# Substitutions in a minibinder against a Branchiostoma fatty acid-binding protein

The target is a liver-like fatty acid-binding protein from Branchiostoma, and the binder is an 89-residue helical minibinder. All structures and outcomes here are computed predictions, not measurements.

Target sequence: MPFDLERGTGTWKLSKYSDNFGEIMVKLGVPAEYMDAFKATEVSIECTVSGNTFTDKVTMMGKTTINTYTLGEECEETDHTGTKRKVTYTMDGDTLVYVYPSHDDGKGLVVRQTLRWIDDKTLHHTYNVGDLEGWSEGQKV

Starting design: MLDPFYAAMLPVMLFVLRQMSKKIYKYISPEARKRIDEGLKILEKLLDAGADDPEIRRKFMKEADELAAFLRKEKKKVDKRKKGLGIKN

The binder's N-terminus and helix 1 lie between the target's strands and helices, meeting target Y34, F38, V58 and M60. Helix 3 covers the target's T78–G82 stretch. Salt bridges join binder D48 to target K63 and binder R72 to target E33. Every substitution is in the binder and is made on the current lead, the best design so far.

## 1. D3Y and A68L

D3, in helix 1, only grazes target Q113 and H125, as A68, in helix 3, does target Y34. Predicted binding by this mutant far surpasses that of the starting design, making it the current lead. Y3 packs against target E77, Q113, H125 and Y127 and hydrogen-bonds to Q113, while L68 covers target P31, E33 and Y34. Both probably fill vacant space, though their contributions cannot be separated.

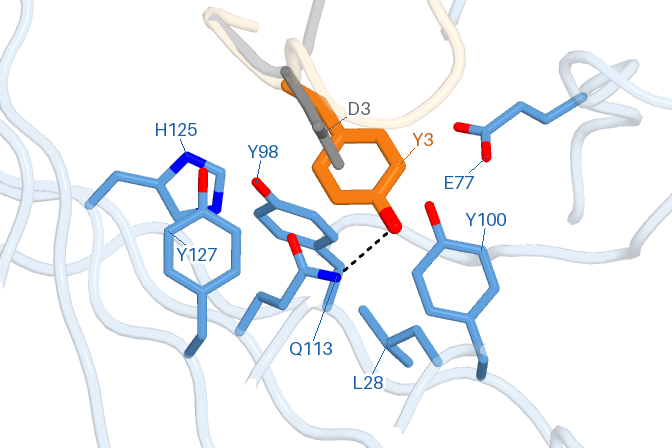
D3Y near target E77, Q113, H125 and Y127, with the old side chain gray, the new one orange and target residues blue. In every panel, a dashed line is a polar contact in that particular model; some don't hold up in repeat predictions, and the text doesn't count them.

## 2. D52Q

D52, in the loop before helix 3, brushes target T64, T65 and I66. Relative to the current lead, D52Q seems to leave predicted complex formation unaffected, and it is not kept. Q52 hydrogen-bonds to the target's I66 backbone, a gain perhaps offset by lost packing at binder Y3 and V12.

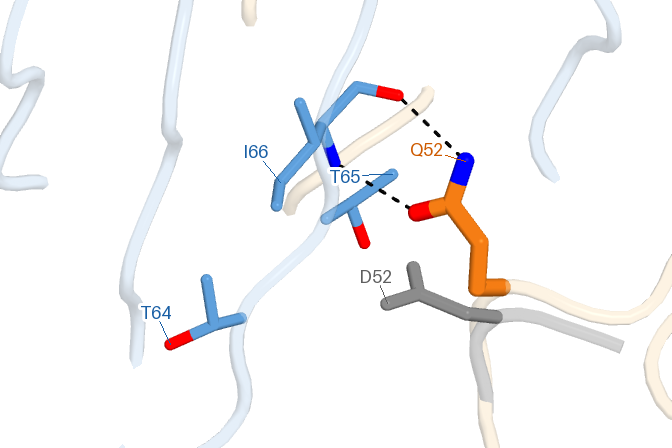
D52Q beside target T64, T65 and I66.

## 3. L2D

L2 opens helix 1 against target W12, I45 and L123, its backbone hydrogen-bonded to target D56 and H125. The mutant is expected to bind less tightly than the current lead. D2 hardly reaches target Y98, Q113 and H125, suggesting that a short carboxylate cannot replace leucine's hydrophobic packing.

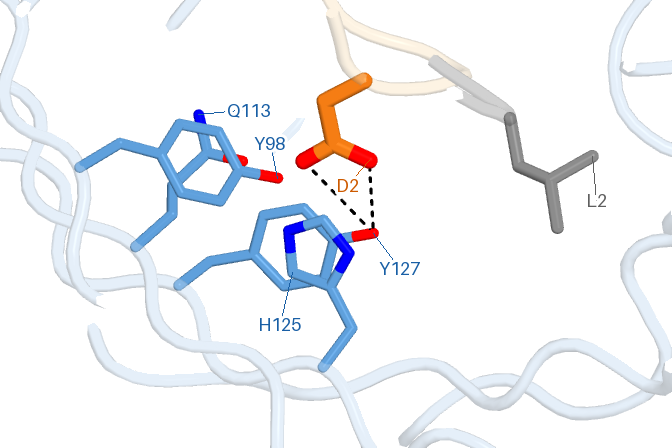
L2D near target Y98, Q113 and H125, with the old binder laid onto the new pose.

## 4. R57V and L68A

In helix 3, R57 hydrogen-bonds to the backbone of target T78 and D79, and L68 covers target P31, E33 and Y34. Computed binding trails far behind that of the current lead. V57 rests on target H80, T81 and G82 without those bonds, and A68 merely skims target Y34. Either loss could be responsible.

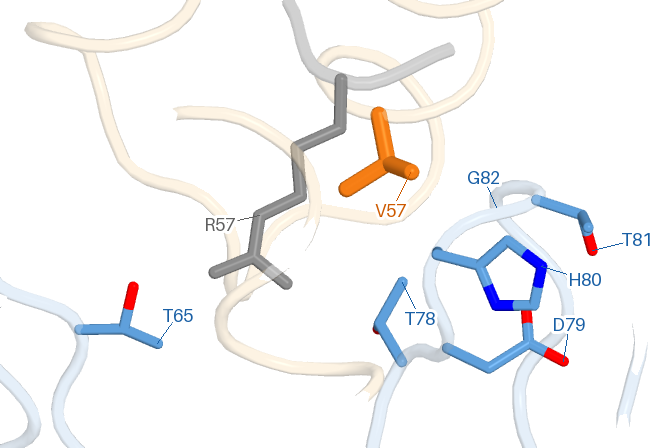
R57V beside target T78, D79, H80, T81 and G82.

## 5. Y3A and F5R

Y3 engages target E77, Q113, H125 and Y127, while F5 meets target M25, V30 and H80. In the prediction, the pair strongly disfavors complex formation relative to the current lead. A3 makes scant contact, and R5 forms salt bridges with target D56 and E77. These apparently cannot repay the loss of two aromatic rings and the cost of desolvating a charge.

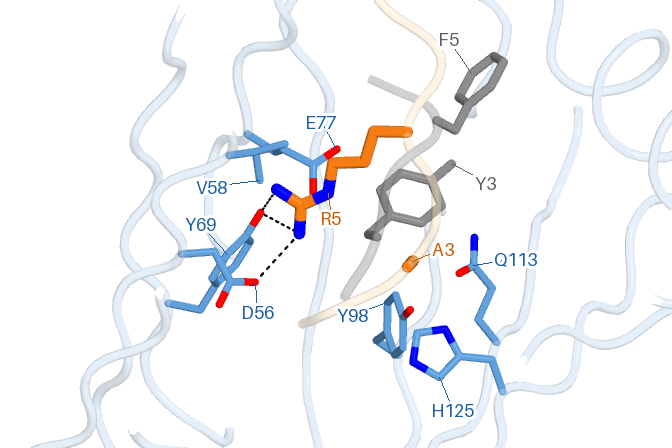
F5R and Y3A among target D56, Y69, E77, Q113 and H125.

## 6. P11M and M13I

Midway along helix 1, P11 touches target M61 and K63, and M13 touches target Y34. This mutant is predicted to bind less tightly than the current lead. M11 meets target M60 and M61, and I13 stays on target Y34. These modest differences explain little, although binder M1 also changes partners.

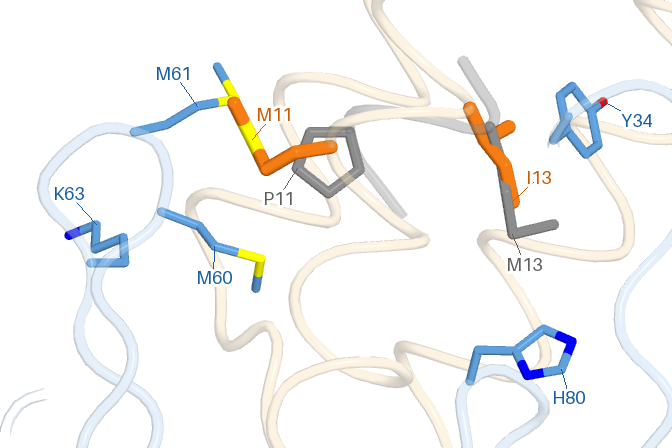
P11M and M13I with target Y34, M60, M61 and K63.

## 7. P11M and R58K

P11 sits against target M61 and K63, while R58, in helix 3, hydrogen-bonds to the target's G82 backbone. Modelled binding falls far short of the current lead's. M11 adds target M60 and H80, K58 finds no stable partner, and the binder moves. The longer side chain at position 11 may displace helix 1.

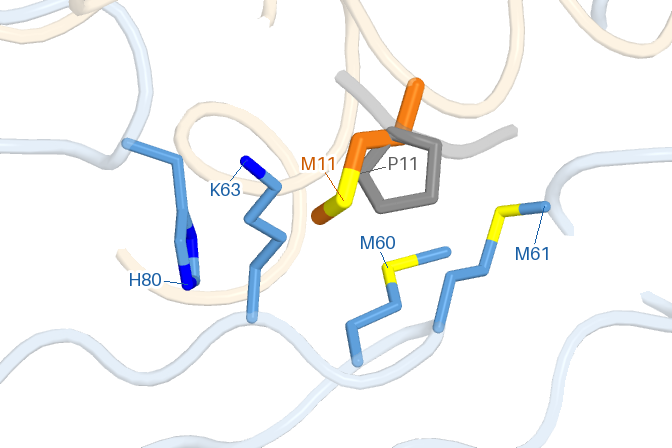
P11M among target M60, M61, K63 and H80.

## 8. R58K

Here R58, with its bond to target G82, is replaced alone. Predicted complex formation seems unchanged, so the current lead stays. K58 still rests on target G82 without the hydrogen bond. That bond looks dispensable, pointing to P11M, alone or in combination, as the previous mutant's problem.

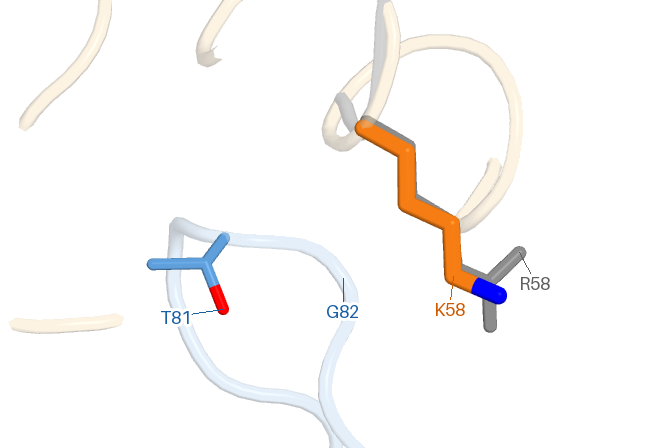
R58K beside target T81 and G82.

## 9. V12M

V12, in helix 1, nestles among target A37, F38, T41, M60 and M61. The mutant is expected to bind less tightly than the current lead. M12 gains target Y34 but leaves T41 and M60, and binder F15 loses packing too. Compact valine probably fits this hollow better.

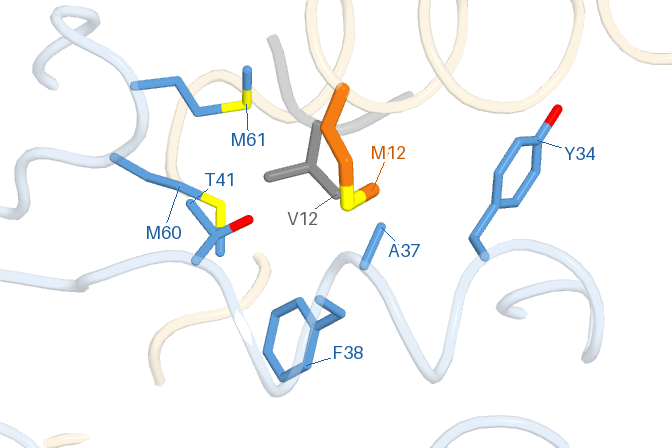
V12M among target Y34, A37, F38, T41, M60 and M61.

## 10. L2N and V16L

L2 contacts target W12, I45 and L123, and V16, farther along helix 1, contacts target E33 and Y34. Predicted binding trails the current lead's by a wide margin. No reliable placement emerges, so contacts cannot explain the result, though it echoes the earlier polar substitution at position 2.

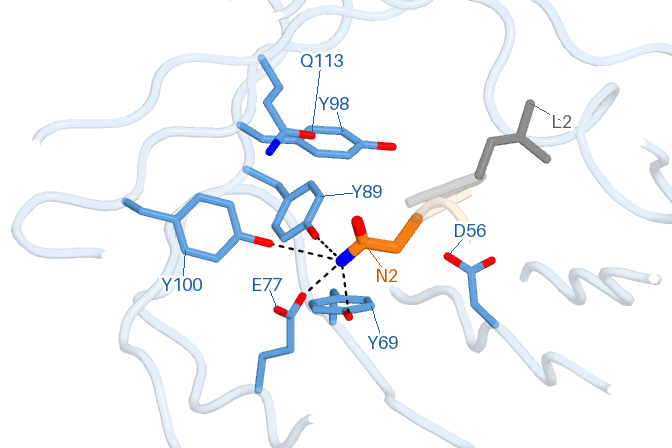
L2N with target D56, Y69, E77 and Y98.

## 11. L2Q and L10F

L2 has the same hydrophobic partners, and L10, in helix 1, leans on target H80. Relative to the current lead, the pair seems to strongly disfavor modelled complex formation. Q2 hydrogen-bonds to target Y69, and F10 moves to target T81. The new bond may be a poor trade for leucine's packing, but L10F could also contribute.

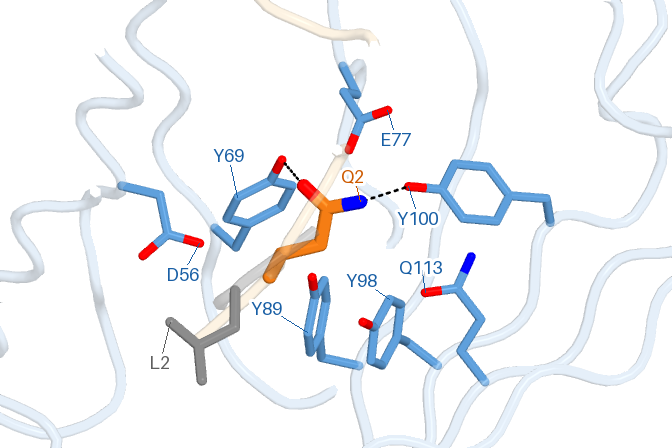
L2Q near target D56, Y69 and E77.

## 12. L2S and P11I

L2 lies against target W12, I45 and L123, and P11 against target M61 and K63. The mutant is predicted to bind far less tightly than the current lead. S2 retains only a backbone hydrogen bond to target D56, and I11 touches only target M61. Lost packing at either site is a plausible cause.

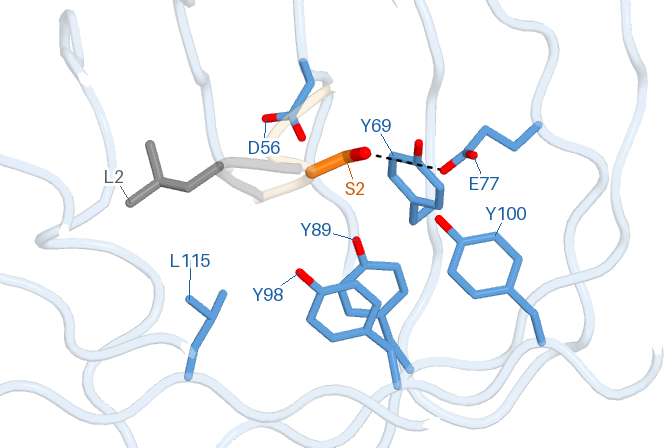
L2S near target D56, Y89 and Y98.

## 13. F5K and L10F

F5 meets target M25, V30 and H80, sharing the histidine with binder L10. Computed binding lags far behind that of the current lead. K5 has no consistent partner, F10 touches target H80 and T81, and the binder shifts. As with arginine, a charge at position 5 looks unwelcome, although neither is tested alone.

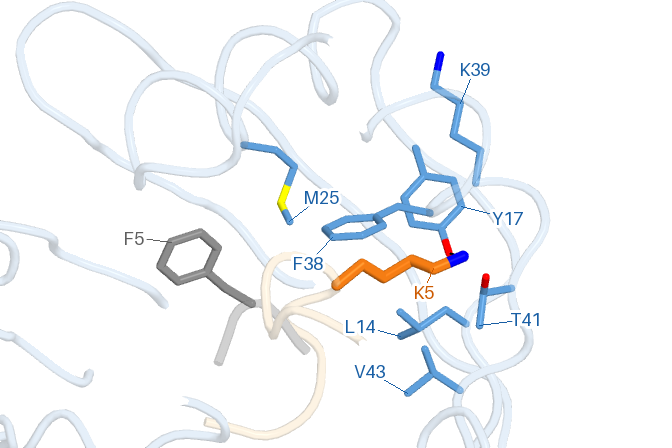
F5K with target L14, Y17, M25 and F38.

## 14. P4Q

P4, in the first turn of helix 1, touches target L14 and F38. The substitution is predicted to favor complex formation, and this mutant becomes the current lead. Q4 hydrogen-bonds to the backbone of target D56 and T65, while its own backbone bonds to target E77. Glutamine supplies donors that proline lacks, which probably anchor the rearranged N-terminus against the strands.

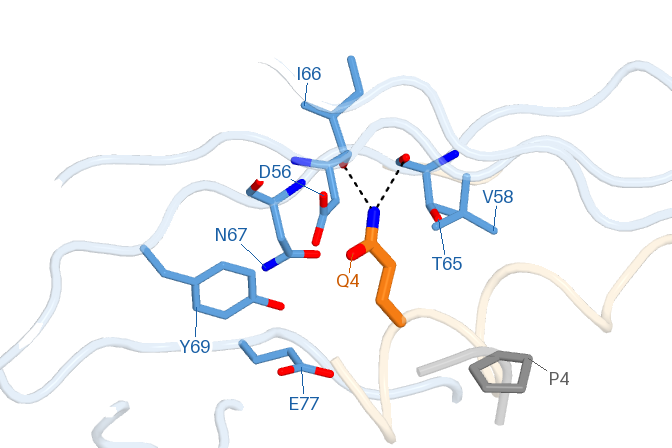
P4Q near target D56, T65, N67 and E77, with the old binder laid onto the new pose.

## 15. Y6F and P11D

Y6, in helix 1, hydrogen-bonds to the backbone of target L28 and G29, and P11 still touches target M61 and K63. The mutant is expected to bind far less tightly than the current lead. F6 loses those bonds, D11 forms a salt bridge with target K63, and the binder moves. The missing hydroxyl, the missing proline or both may outweigh the new ion pair.

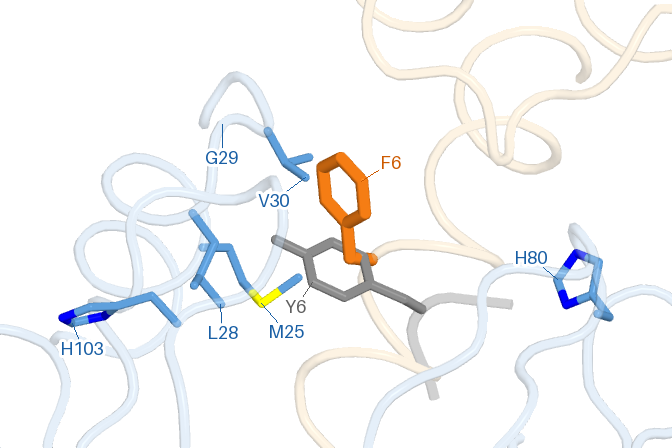
Y6F beside target L28, G29, V30 and H80.

## 16. Y3D and R58K

Y3 now lies among target E77, D79, R85, Y100 and H103, while R58 only brushes target H80 through G82. Predicted binding falls far below the current lead's. K58 rests on target G82, and D3 sits close to target E77. Since R58K was neutral on the earlier lead, charge repulsion and loss of the ring at position 3 are the likelier causes.

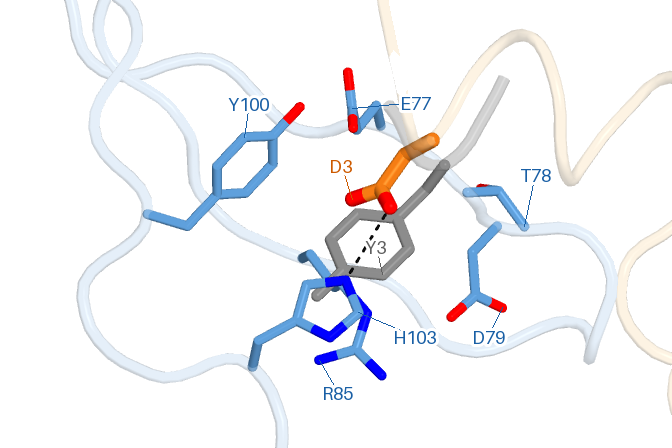
Y3D among target E77, D79, R85, Y100 and H103.

## 17. Q4M and R58Q

Q4 bonds to the backbone of target D56 and T65, and R58 skims the target's H80–G82 loop. Relative to the current lead, the pair seems to disfavor computed complex formation. M4 packs against target I45 and V58 without hydrogen bonds, while Q58 bonds to target T81 and G82. Losing the polar anchor at position 4 plausibly outweighs those gains.

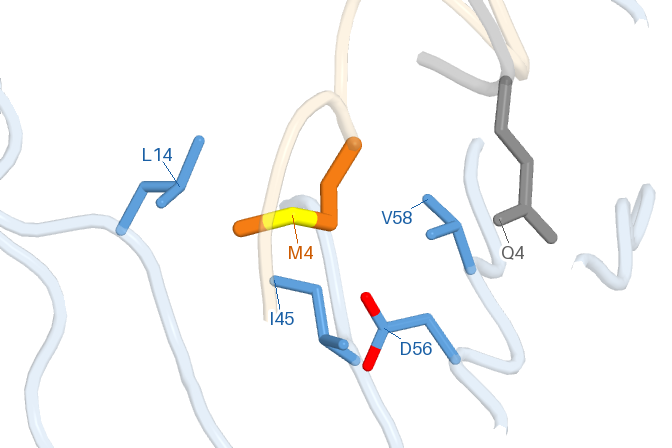
Q4M near target I45, D56 and V58, with the old binder laid onto the new pose.

## 18. A49K

A49, in helix 2, has no lasting contact with the target. The mutant is predicted to bind far less tightly than the current lead. K49 has none either, yet distant binder M1 loses contacts. Nothing local explains this, so the effect may be indirect.

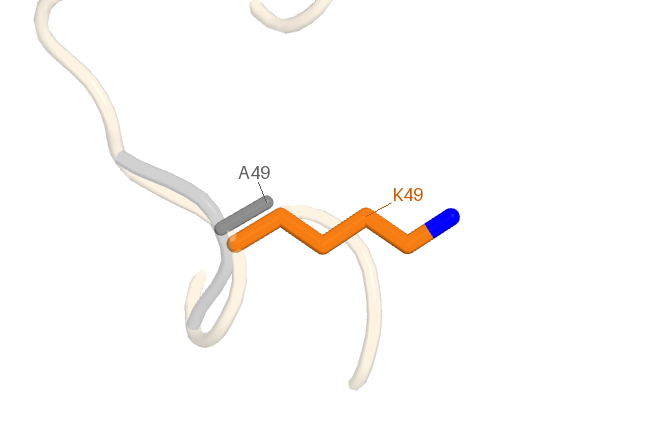
A49K, with no target residue close enough to draw.

## 19. F5I and A51I

F5 now sits against target L14, V43, I45 and V58, and loop residue A51 just reaches target T65. Modelled binding surpasses that of the current lead, and both substitutions are kept. I5 meets target F38, and I51 packs against target K63 and T65. Position 5 stays hydrophobic while the loop gains packing, and either substitution could account for the improvement.

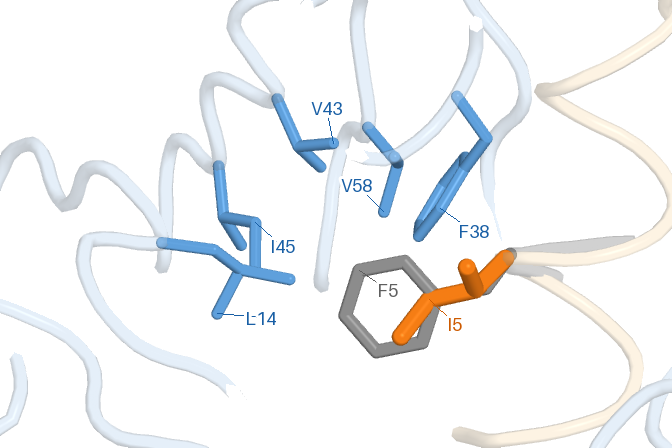
F5I with target L14, F38, V43, I45 and V58.

## The final design

The best design carries D3Y, P4Q, F5I, A51I and A68L. It is predicted to bind far better than the start, with a confidently modelled interface.

Final sequence: MLYQIYAAMLPVMLFVLRQMSKKIYKYISPEARKRIDEGLKILEKLLDAGIDDPEIRRKFMKEADELLAFLRKEKKKVDKRKKGLGIKN

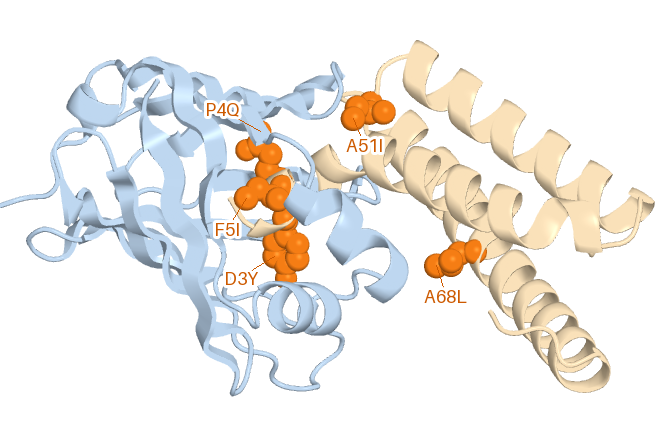
The final complex, with the target pale blue, the binder pale orange and side chains that differ from the start as orange spheres.

## What this target wants

The predictions favor an interface carried by the start of helix 1: leucine at binder position 2, tyrosine at 3, hydrogen-bonding glutamine at 4, a hydrophobic residue at 5 and tyrosine at 6. Farther along, compact P11 and V12 suit the surface around target K63 and F38. Support appears to come from binder I51 on the strands, R57 bonding to the target's T78–D79 backbone, and L68 against target Y34. Positions 52 and 58 tolerate the conservative substitutions tried alone.

The predictions argue against polar residues at 2, alanine or aspartate at 3, positive charge at 5, replacing P11, methionine at 12 and lysine at 49. Single substitutions support the preferences at 2, 4, 12 and 49, while the rest come from paired substitutions and are less certain.